The starting design is an antibody Fv that the model cannot place with confidence on its target, an AcrR family transcriptional regulator from Actinomycetes. All structures and outcomes here are computed, so treat them as plausible predictions that no experiment has checked.

Target sequence: MTGAKGEKPERAQHLPLAVRKELVLDAALRVSLRDGDAVSMDAVAAEAGVAKTVLYRCWSNRDTMLQALDQRESSRLAEQLTTALDAAQAESDPARALHGVLVAYFAAVRDSPDSYRLLYGTRVRADRAQAVQGSRSRAITRLTPVLRGWLDGSDSLPGSERRANALAALAVGAAESGARLLLDPESDWSPEELADSVRTLFAGGVPAFDD

Starting Fv: VH: QVQLQESGPGLVAPSQSLSITCTVSGFSLANSFVNWVRQPPGKGLEWLGMIVGERSAAYNSALKSRLSISKDNSKSQVFLKMNSLHTDDTARYYCARDNGGAFDYWGQGTTVTVSS VL: DIVLTQSPASLSASVGETVTITCRASGNIEDYLAWYQQKQGKSPQLLVYYASNSADGVPSRFSGSGSGTQYSLKINSLQPDDFGSYYCQHYYDEFTFGGGTKLEIK

In silico complex, binder last:
């Protein structure tokens, strides 16, 4: 059975507003990575292949468009990581928990490199600083109990929570450095290799804090 | 010849996730839009979402928080994932090709039952 | 969000009759409206797109009309195979279906 032909509208003559918004954000991502702070509505409209009037029906101005882009890209990165952190808190083996989180984090970065570069690259927009800080703090908070599981068998030892928190912050820092390495075009590391390296460092080092 | 075929799990427990695959043939997935639509038993059609770009999709605004749509052009497959299932999510799930906004080819659909 | 109100919800008619099904949009959808037929146990099939354009292979007794917020599907000289459910759908801001009209034999 053949579909409609001959009398149907030309393909893409009209796309629903929701679809146009997604196409525009795809273009805004490419333009933002190319132009940085110089990103403009004109450049985004040209990149998307739409008239400026079509673009302004999607968002009323540059800042609301870029905020929508940031929200979309951070959701892409967060989905896999949130799932991994939930699983890690249910995992009884701290080494498997840390490894699972790290693999998911590096996989998310590799699967969405442009999202990572937009939000966490070295030349990000200043208005993103609060969101980045919030994400880092939540990761540290979620990872602290995982690392506490490696510190000695008494949860009541003085300073154990403080040390676990410091180790969680260090693990987040190592993950951020690993992400930059993963995306280096001259690098051939895999998410699994990087996750194994960080886990191995912690597995060898964390028991040494037994005083 | 344009064809779409859905493949899904059949029975899924509440609170779990649903994953359905749409395999297409007879047209290029890279140059086409594919939509997901569901129909609860004895009820009407409800649009769920559409794959737009390589990693972008548009969603029914009422269901957006639970939906994820992706594709793999090399396998000619489009994927639907729905989280936090309720018994109300019991339905026949269709994929359909978009042609200028109208859905000109539909799969046969796959029935998903959400039950304990 | 533009919703569609389809009427009637059900309709009984005899072979040979002419029926009209209506679809009202809560806002102007600029003719971006399609009609689908769904026979019992089957997938929907496209009848009309862009308010009034017939899809390939659709009998001429099916015709779409309307503009703005008011749209209709007319079926002349009903055949036994025409009984089933009919849905309108707009594609203006999202893809939204009407509630459907069940066309039954009298």
């Amino acid at each position: 059975m053949t579909g409609a032909k001959g009398e149907k509208p030309e393909r893409a003559q009209h796309l629903p507003l929701a679809v146009r918004k997604e196409l525009v954000l795809d273009a805004a991502l490419r333009v933002s990575l190319r132009d940085g702070d110089a990103v403009s509505m004109d450049a985004v409209a040209a990149e998307a292949g739409v008239a400026k009037t079509v673009l302004y029906r999607c968002w009323s101005n540059r800042d609301t468009m870029l905020q929508a882009l940031d929200q979309r890209e951070s959701s892409r990165l967060a989905e896999q990581l949130t799932t991994a952190l939930d699983a890690a808190q249910a995992e009884s083996d701290p080494a498997r928990a840390l490894h699972g989180v790290l693999v998911a984090y590096f996989a998310a970065v590799r699967d969405s490199p442009d999202s990572y570069r937009l939000l966490y690259g070295t030349r990000v927009r200043a208005d993103r600083a609060q969101a980045v800080q919030g994400s880092r703090s939540r990761a540290i908070t979620r990872l602290t109990p995982v690392l506490r599981g490696w510190l000695d068998g008494s949860d009541s030892l003085p300073g154990s929570e403080r040390r676990a928190n410091a180790l969680a912050a260090l693990a987040v820092g190592a993950a951020e450095s690993g992400a930059r390495l993963l995306l280096d075009p001259e690098s051939d590391w895999s998410p699994e290799e990087l996750a194994d390296s960080v886990r191995t460092l912690f597995a060898g080092g964390v028991p040494a804090f037994d005083d | 010849q344009v064809q779409l075929q859905e493949s899904g799990p059949g029975l899924v427990a509440p609170s779990q996730s649903l994953s359905i695959t749409c395999t297409v043939s007879g047209f290029s997935l890279a140059n086409s839009f594919v939509n997901w639509v569901r129909q609860p038993p004895g009820k009407g059609l409800e649009w769920l979402g559409m794959i737009v770009g390589e990693r972008s999709a548009a969603y029914n605004s009422a269901l957006k928080s639970r939906l994820s749509i992706s594709k793999d052009n090399s396998k000619s497959q489009v994927f639907l994932k729905m989280n936090s299932l309720h018994t109300d999510d019991t339905a026949r799930y269709y994929c359909a090709r978009d042609n200028g906004g109208a859905f000109d080819y539909w799969g046969q659909g796959t029935t998903v039952t959400v039950s304990s | 969000d533009i919703v569609l109100t389809q009427s009637p919800a059900s309709l009984s008619a005899s072979v040979g009759e002419t029926v009209t099904i209506t679809c009202r949009a809560s806002g102007n959808i600029e003719d971006y409206l399609a009609w689908y037929q769904q026979k019992q146990g089957k997938s929907p099939q496209l009848l009309v797109y862009y308010a009034s354009n017939s899809a390939d292979g659709v009998p001429s007794r099916f015709s779409g009309s309307g503009s703005g917020t008011q749209y209709s599907l007319k079926i002349n000289s009903l055949q036994p195979d025409d009984f089933g459910s009919y849905y309108c759908q707009h594609y203006y801001d999202e893809f939204t279906f009407g509630g459907g009209t069940k066309l039954e034999i009298k």

Numbering is sequential along each chain, rather than following an antibody scheme.

## Variant 1: heavy-chain 52 and 56

Heavy-chain Val52 goes to Ile and Ser56 to Thr, both in CDR-H2. The pair is computed to be favorable and becomes the current lead.

The Fv now has a defined pose. Ile52 rests against target Val19, Glu22 and Leu23, while Thr56 lies against target Glu22 and Asp26 and hydrogen-bonds to Asp26 and Arg76. The longer Ile plausibly suits this partly hydrophobic helix face, and Thr adds a methyl while keeping a hydroxyl for its charged neighbors. Neither edit can be credited separately.

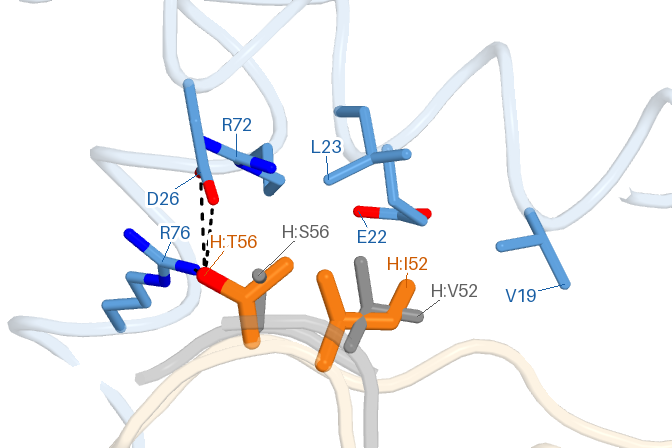
Heavy-chain Val52 to Ile and Ser56 to Thr near target Val19, Glu22, Leu23, Asp26 and Arg76, with old side chains gray, new ones orange and target residues blue. Throughout, dashed lines are the polar contacts of just the one model drawn; only those that persist from model to model count as bonds in the text.

## Variant 2: heavy-chain 100 and light-chain 95

Changing heavy-chain Gly100 to Asn (CDR-H3) and light-chain Phe95 to Trp (CDR-L3) is computed to be unfavorable, so the current lead stays.

Gly100 only grazes target Ala12, Gln13 and His14, and Phe95 sits against target Pro16. The variant has no reliable pose. Trp may be too bulky beside the proline, but Asn could also be responsible.

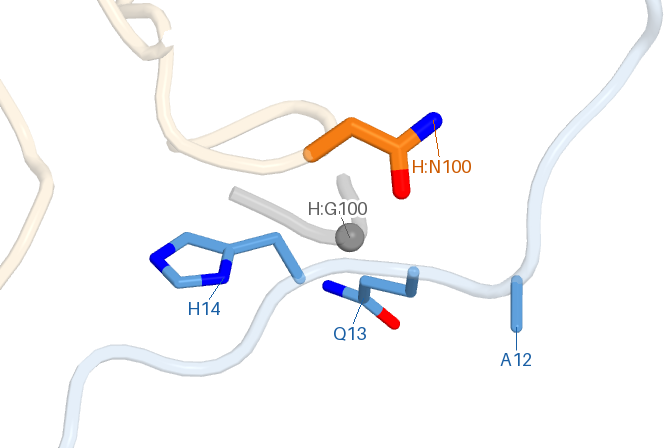
Heavy-chain Gly100 to Asn, with target Ala12, Gln13 and His14.

## Variant 3: light-chain 49, 52 and 93

Light-chain Tyr49 goes to Ala, Ser52 to Ala and Asp93 to Pro. The set is computed to be strongly unfavorable and is dropped.

In the current lead, framework Tyr49 touches target Pro9, Ser52 in CDR-L2 has no consistent partner, and Asp93 in CDR-L3 hydrogen-bonds to target Ala18, backbone to backbone. The variant cannot be placed confidently. Proline lacks an amide hydrogen and restricts the backbone, so it could disrupt that pairing, though losing the Tyr49 ring may matter too.

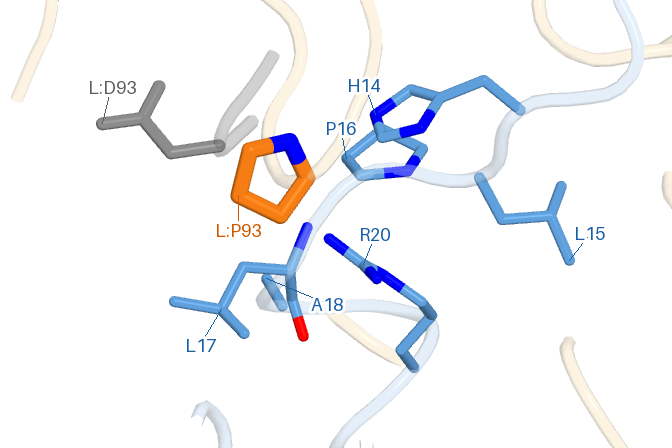
Light-chain Asp93 to Pro, laid onto the earlier pose beside target His14 through Ala18 and Arg20.

## Variant 4: light-chain 95

Light-chain Phe95 to Tyr is computed to be roughly neutral and is not kept.

Either ring lies against target Pro16, so the added hydroxyl seems tolerated. The pose shifts, and light-chain Tyr92 loses a backbone hydrogen bond to target His14 at no evident net cost.

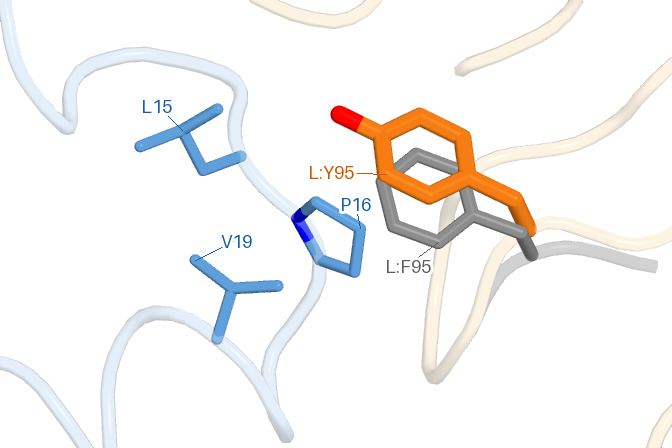
Light-chain Phe95 to Tyr, with target Leu15, Pro16 and Val19.

## Variant 5: heavy-chain 100

With heavy-chain Gly100 to Trp, the computed result is essentially unchanged, and the current lead stands.

In a shifted pose, the indole meets target Lys8, where Gly only skimmed Ala12 through His14. There is evidently room for bulk, but this contact near the target's N-terminus seems to add little.

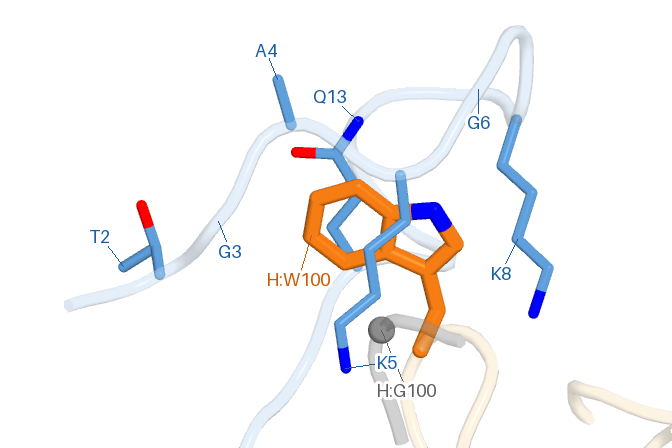
Heavy-chain Gly100 to Trp, with target Thr2 through Gly6, Lys8 and Gln13.

## Variant 6: light-chain 52

Light-chain Ser52 to Gly makes no real computed difference and is left behind.

Neither residue holds a steady contact with the target, which fits the outcome. The pose does move, costing light-chain Tyr92 its main-chain pairing with target Leu17.

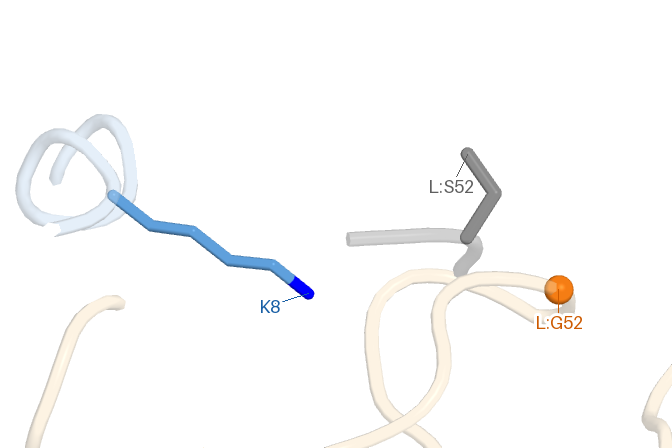
Light-chain Ser52 to Gly, with target Lys8.

## Variant 7: light-chain 92

Taking light-chain Tyr92 to Asn in CDR-L3 is computed to be very unfavorable, so Tyr stays.

Tyr92 makes backbone hydrogen bonds with target His14 and Leu17, and with Asn the pose becomes uncertain. These contacts don't explain the size of the loss, since the previous shifts each gave up one such bond harmlessly. The ring may help shape the loop.

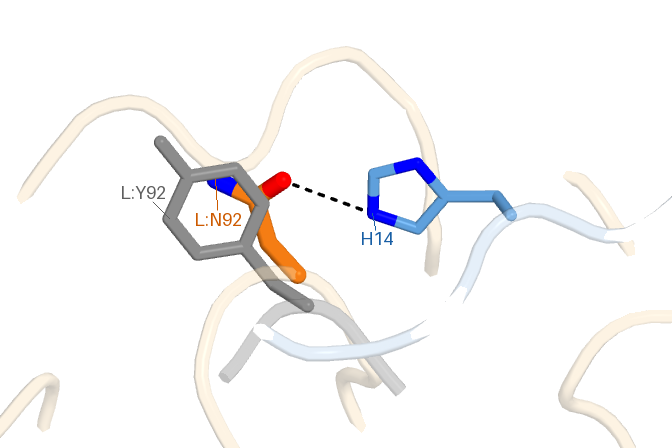
Light-chain Tyr92 to Asn, with target His14.

## Variant 8: light-chain 32

Light-chain Tyr32 to Arg, in CDR-L1, is computed to be favorable, and this variant takes over as the current lead.

Tyr leans on target His14, whereas Arg hydrogen-bonds to the backbone of target Gln13. The pose adjusts, and light-chain Tyr91 and Tyr92 lose their backbone hydrogen bonds to His14. A long, flexible donor is well suited to reaching backbone carbonyls, which may outweigh those losses.

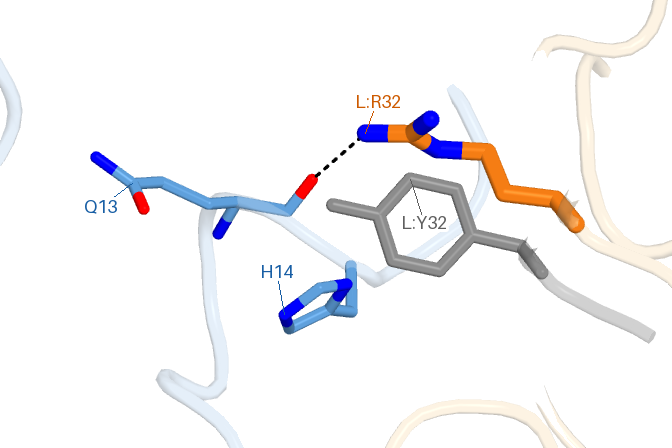
Light-chain Tyr32 to Arg, with target Gln13 and His14.

## Variant 9: light-chain 93

For light-chain Asp93 to Gly, the computed effect is unfavorable, and Asp is retained.

The main-chain hydrogen bond with target Ala18 survives, so the contacts don't account for the drop. Glycine may leave CDR-L3 too flexible.

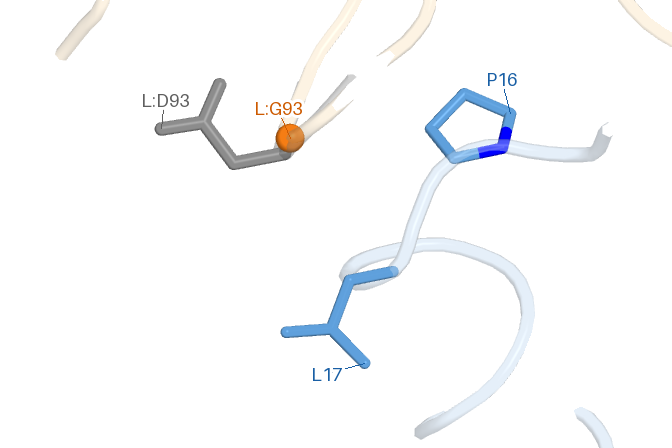
Light-chain Asp93 to Gly, with target Pro16 and Leu17.

## Variant 10: heavy-chain 52 and light-chain 32

Heavy-chain Ile52 goes to Tyr and light-chain Arg32 to His. Together they are computed to be highly unfavorable and are discarded.

Ile52 fits against target Val19, Glu22 and Leu23, and Arg32 reaches the target's Gln13 backbone, but the variant finds no dependable placement. Tyr could crowd the helix, His could be too short, or both.

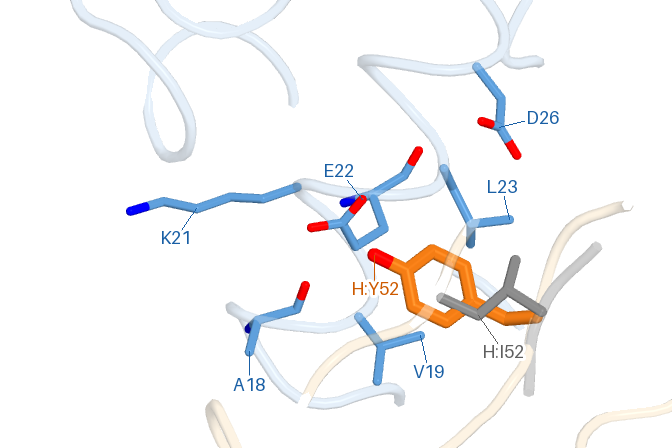
Heavy-chain Ile52 to Tyr, laid onto the earlier pose near target Ala18, Val19, Lys21, Glu22, Leu23 and Asp26.

## Variant 11: heavy-chain 58 and 100, light-chain 95

This variant combines heavy-chain Ala58 to Val, heavy-chain Gly100 to Lys and light-chain Phe95 to Tyr. It is computed to be favorable, and all three edits enter the current lead.

In CDR-H2, Val58 extends Ala's contact with target Val19 to Glu22. Lys100 lies against target His14, which Gly only brushed, and Tyr95 stays on target Pro16. As the pose shifts, light-chain Arg32 gains a hydrogen bond to the target's His14 backbone but also approaches the like-charged target Arg20. Fuller packing may explain the gain. Tyr95 was neutral alone in an earlier background, which hints at the heavy-chain edits without isolating either.

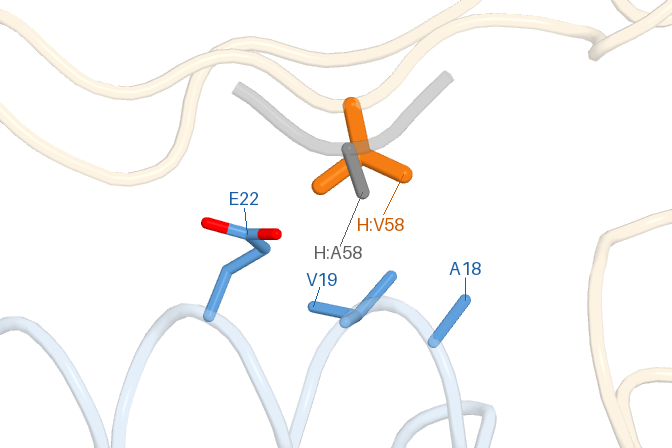
Heavy-chain Ala58 to Val, with target Ala18, Val19 and Glu22.

## Variant 12: light-chain 95

Light-chain Tyr95 to Thr is computed to be sharply unfavorable, and the current lead keeps Tyr.

The ring that covers target Pro16 is gone, and so is any confident pose. Aromatic faces pack well against proline, and Thr is probably too small to substitute.

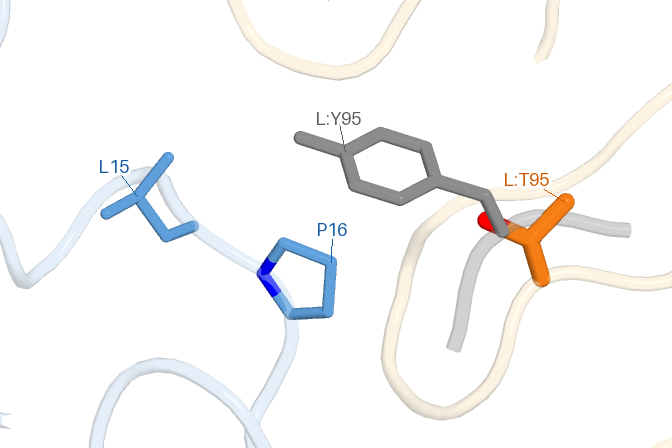
Light-chain Tyr95 to Thr, with target Leu15 and Pro16.

## Variant 13: heavy-chain 33

In CDR-H1, heavy-chain Phe33 to Tyr is computed to be about even with the current lead and is not adopted.

Phe contacts target Leu15 and Leu23. Tyr keeps Leu15 but trades Leu23 for Arg11, apparently a fair exchange.

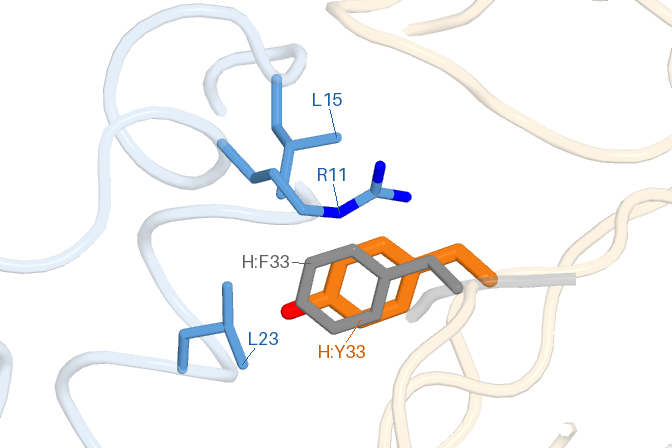
Heavy-chain Phe33 to Tyr, with target Arg11, Leu15 and Leu23.

## Variant 14: heavy-chain 98

Heavy-chain Asp98 to Thr, in CDR-H3, is computed to be favorable and gives a new current lead.

Asp has only a glancing contact with target Leu15, while Thr settles against target Glu10 in a shifted pose. Heavy-chain Phe33 also picks up Glu10, and heavy-chain Lys100 leaves target His14 and forms a backbone hydrogen bond with Glu10. Removing a negative charge plausibly lets this acidic loop residue come closer.

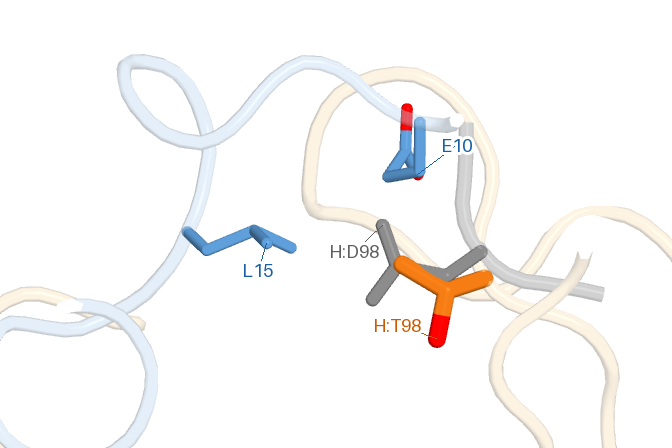
Heavy-chain Asp98 to Thr, with target Glu10 and Leu15.

## Variant 15: heavy-chain 31 and 52, light-chain 91

The edits are heavy-chain Asn31 to Met, heavy-chain Ile52 to Lys and light-chain Tyr91 to Gln. Their computed effect is strongly unfavorable, and none is kept.

In CDR-H1, Met31 contacts target Pro9, where Asn skimmed Glu7, Pro9 and Glu10. Lys52 keeps target Leu23 and forms a salt bridge with Asp26, but gives up Val19 and Glu22. In CDR-L3, Gln91 replaces packing on target Pro16 with a hydrogen bond to the His14 backbone. Heavy-chain Arg55 and Thr56 also lose their hydrogen bonds to target Arg76. The new contacts apparently cannot repay these losses, though no single edit can be blamed.

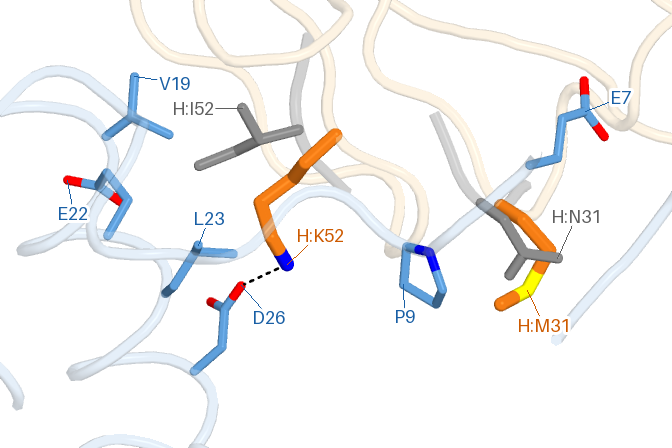
Heavy-chain Asn31 to Met and Ile52 to Lys, with target Glu7, Pro9, Val19, Glu22, Leu23 and Asp26.

## Variant 16: heavy-chain 33, light-chain 91 and 95

Heavy-chain Phe33 goes to Ile, light-chain Tyr91 to Phe and light-chain Tyr95 to Arg. This combination is computed to be very unfavorable and is set aside.

In the current lead, Phe33 touches target Glu10, Leu15 and Leu23, and both tyrosines meet target Pro16. The variant has no well-defined pose. Losing the ring at light-chain 95 is a reasonable suspect given the Thr result, but the other edits may contribute.

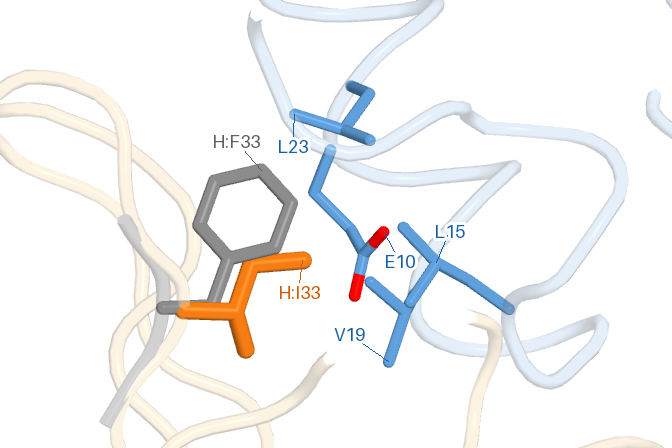
Heavy-chain Phe33 to Ile, laid onto the earlier pose near target Glu10, Leu15, Val19 and Leu23.

## The resulting design

Variant 14 is the best overall. It carries heavy-chain Ile52, Thr56, Val58, Thr98 and Lys100, plus light-chain Arg32 and Tyr95. It is computed to be far more favorable than the start, with moderate confidence in the interface.

Final Fv: VH: QVQLQESGPGLVAPSQSLSITCTVSGFSLANSFVNWVRQPPGKGLEWLGMIIGERTAVYNSALKSRLSISKDNSKSQVFLKMNSLHTDDTARYYCARTNKGAFDYWGQGTTVTVSS VL: DIVLTQSPASLSASVGETVTITCRASGNIEDRLAWYQQKQGKSPQLLVYYASNSADGVPSRFSGSGSGTQYSLKINSLQPDDFGSYYCQHYYDEYTFGGGTKLEIK

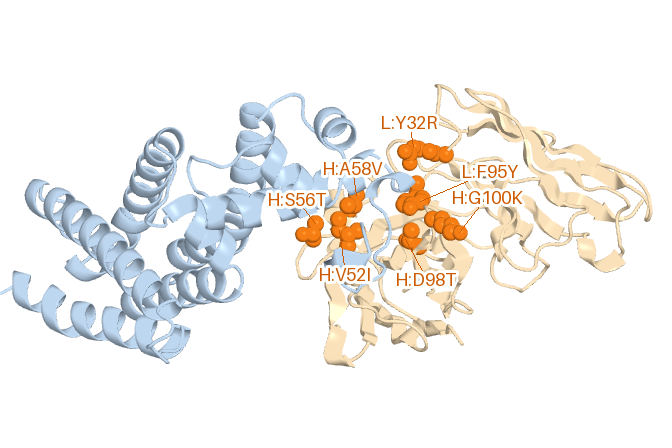
The whole final complex, with the target pale blue, the Fv pale orange and side chains that differ from the start as orange spheres.

## What this target wants

The predictions favor aliphatic side chains against the target helix around Val19, Glu22 and Leu23, supplied by heavy-chain Met50, Ile52 and Val58. Beside them, heavy-chain Thr56 offers a small hydrogen-bonding side chain to target Asp26 and Arg76. Near target Glu10, neutral Thr is preferred to Asp at heavy-chain 98, and Phe or Tyr at heavy-chain 33 covers target Leu15.

On the light chain, they favor aromatic rings around target Pro16, with Phe or Tyr at 95 best supported and Tyr91 alongside. Arg32 provides a long donor for the target backbone from Gln13 to Leu15, and Glu30 forms a salt bridge with target Arg57. Tyr92 and Asp93 pair with the backbone of target Leu17 and Ala18, and their side chains appear to matter too.

The clearest edits to avoid are light-chain Tyr92 to Asn, Asp93 to Gly and Tyr95 to Thr. Tyr or Lys at heavy-chain 52 and Pro at light-chain 93 also look risky, although each appears only in combination with other edits.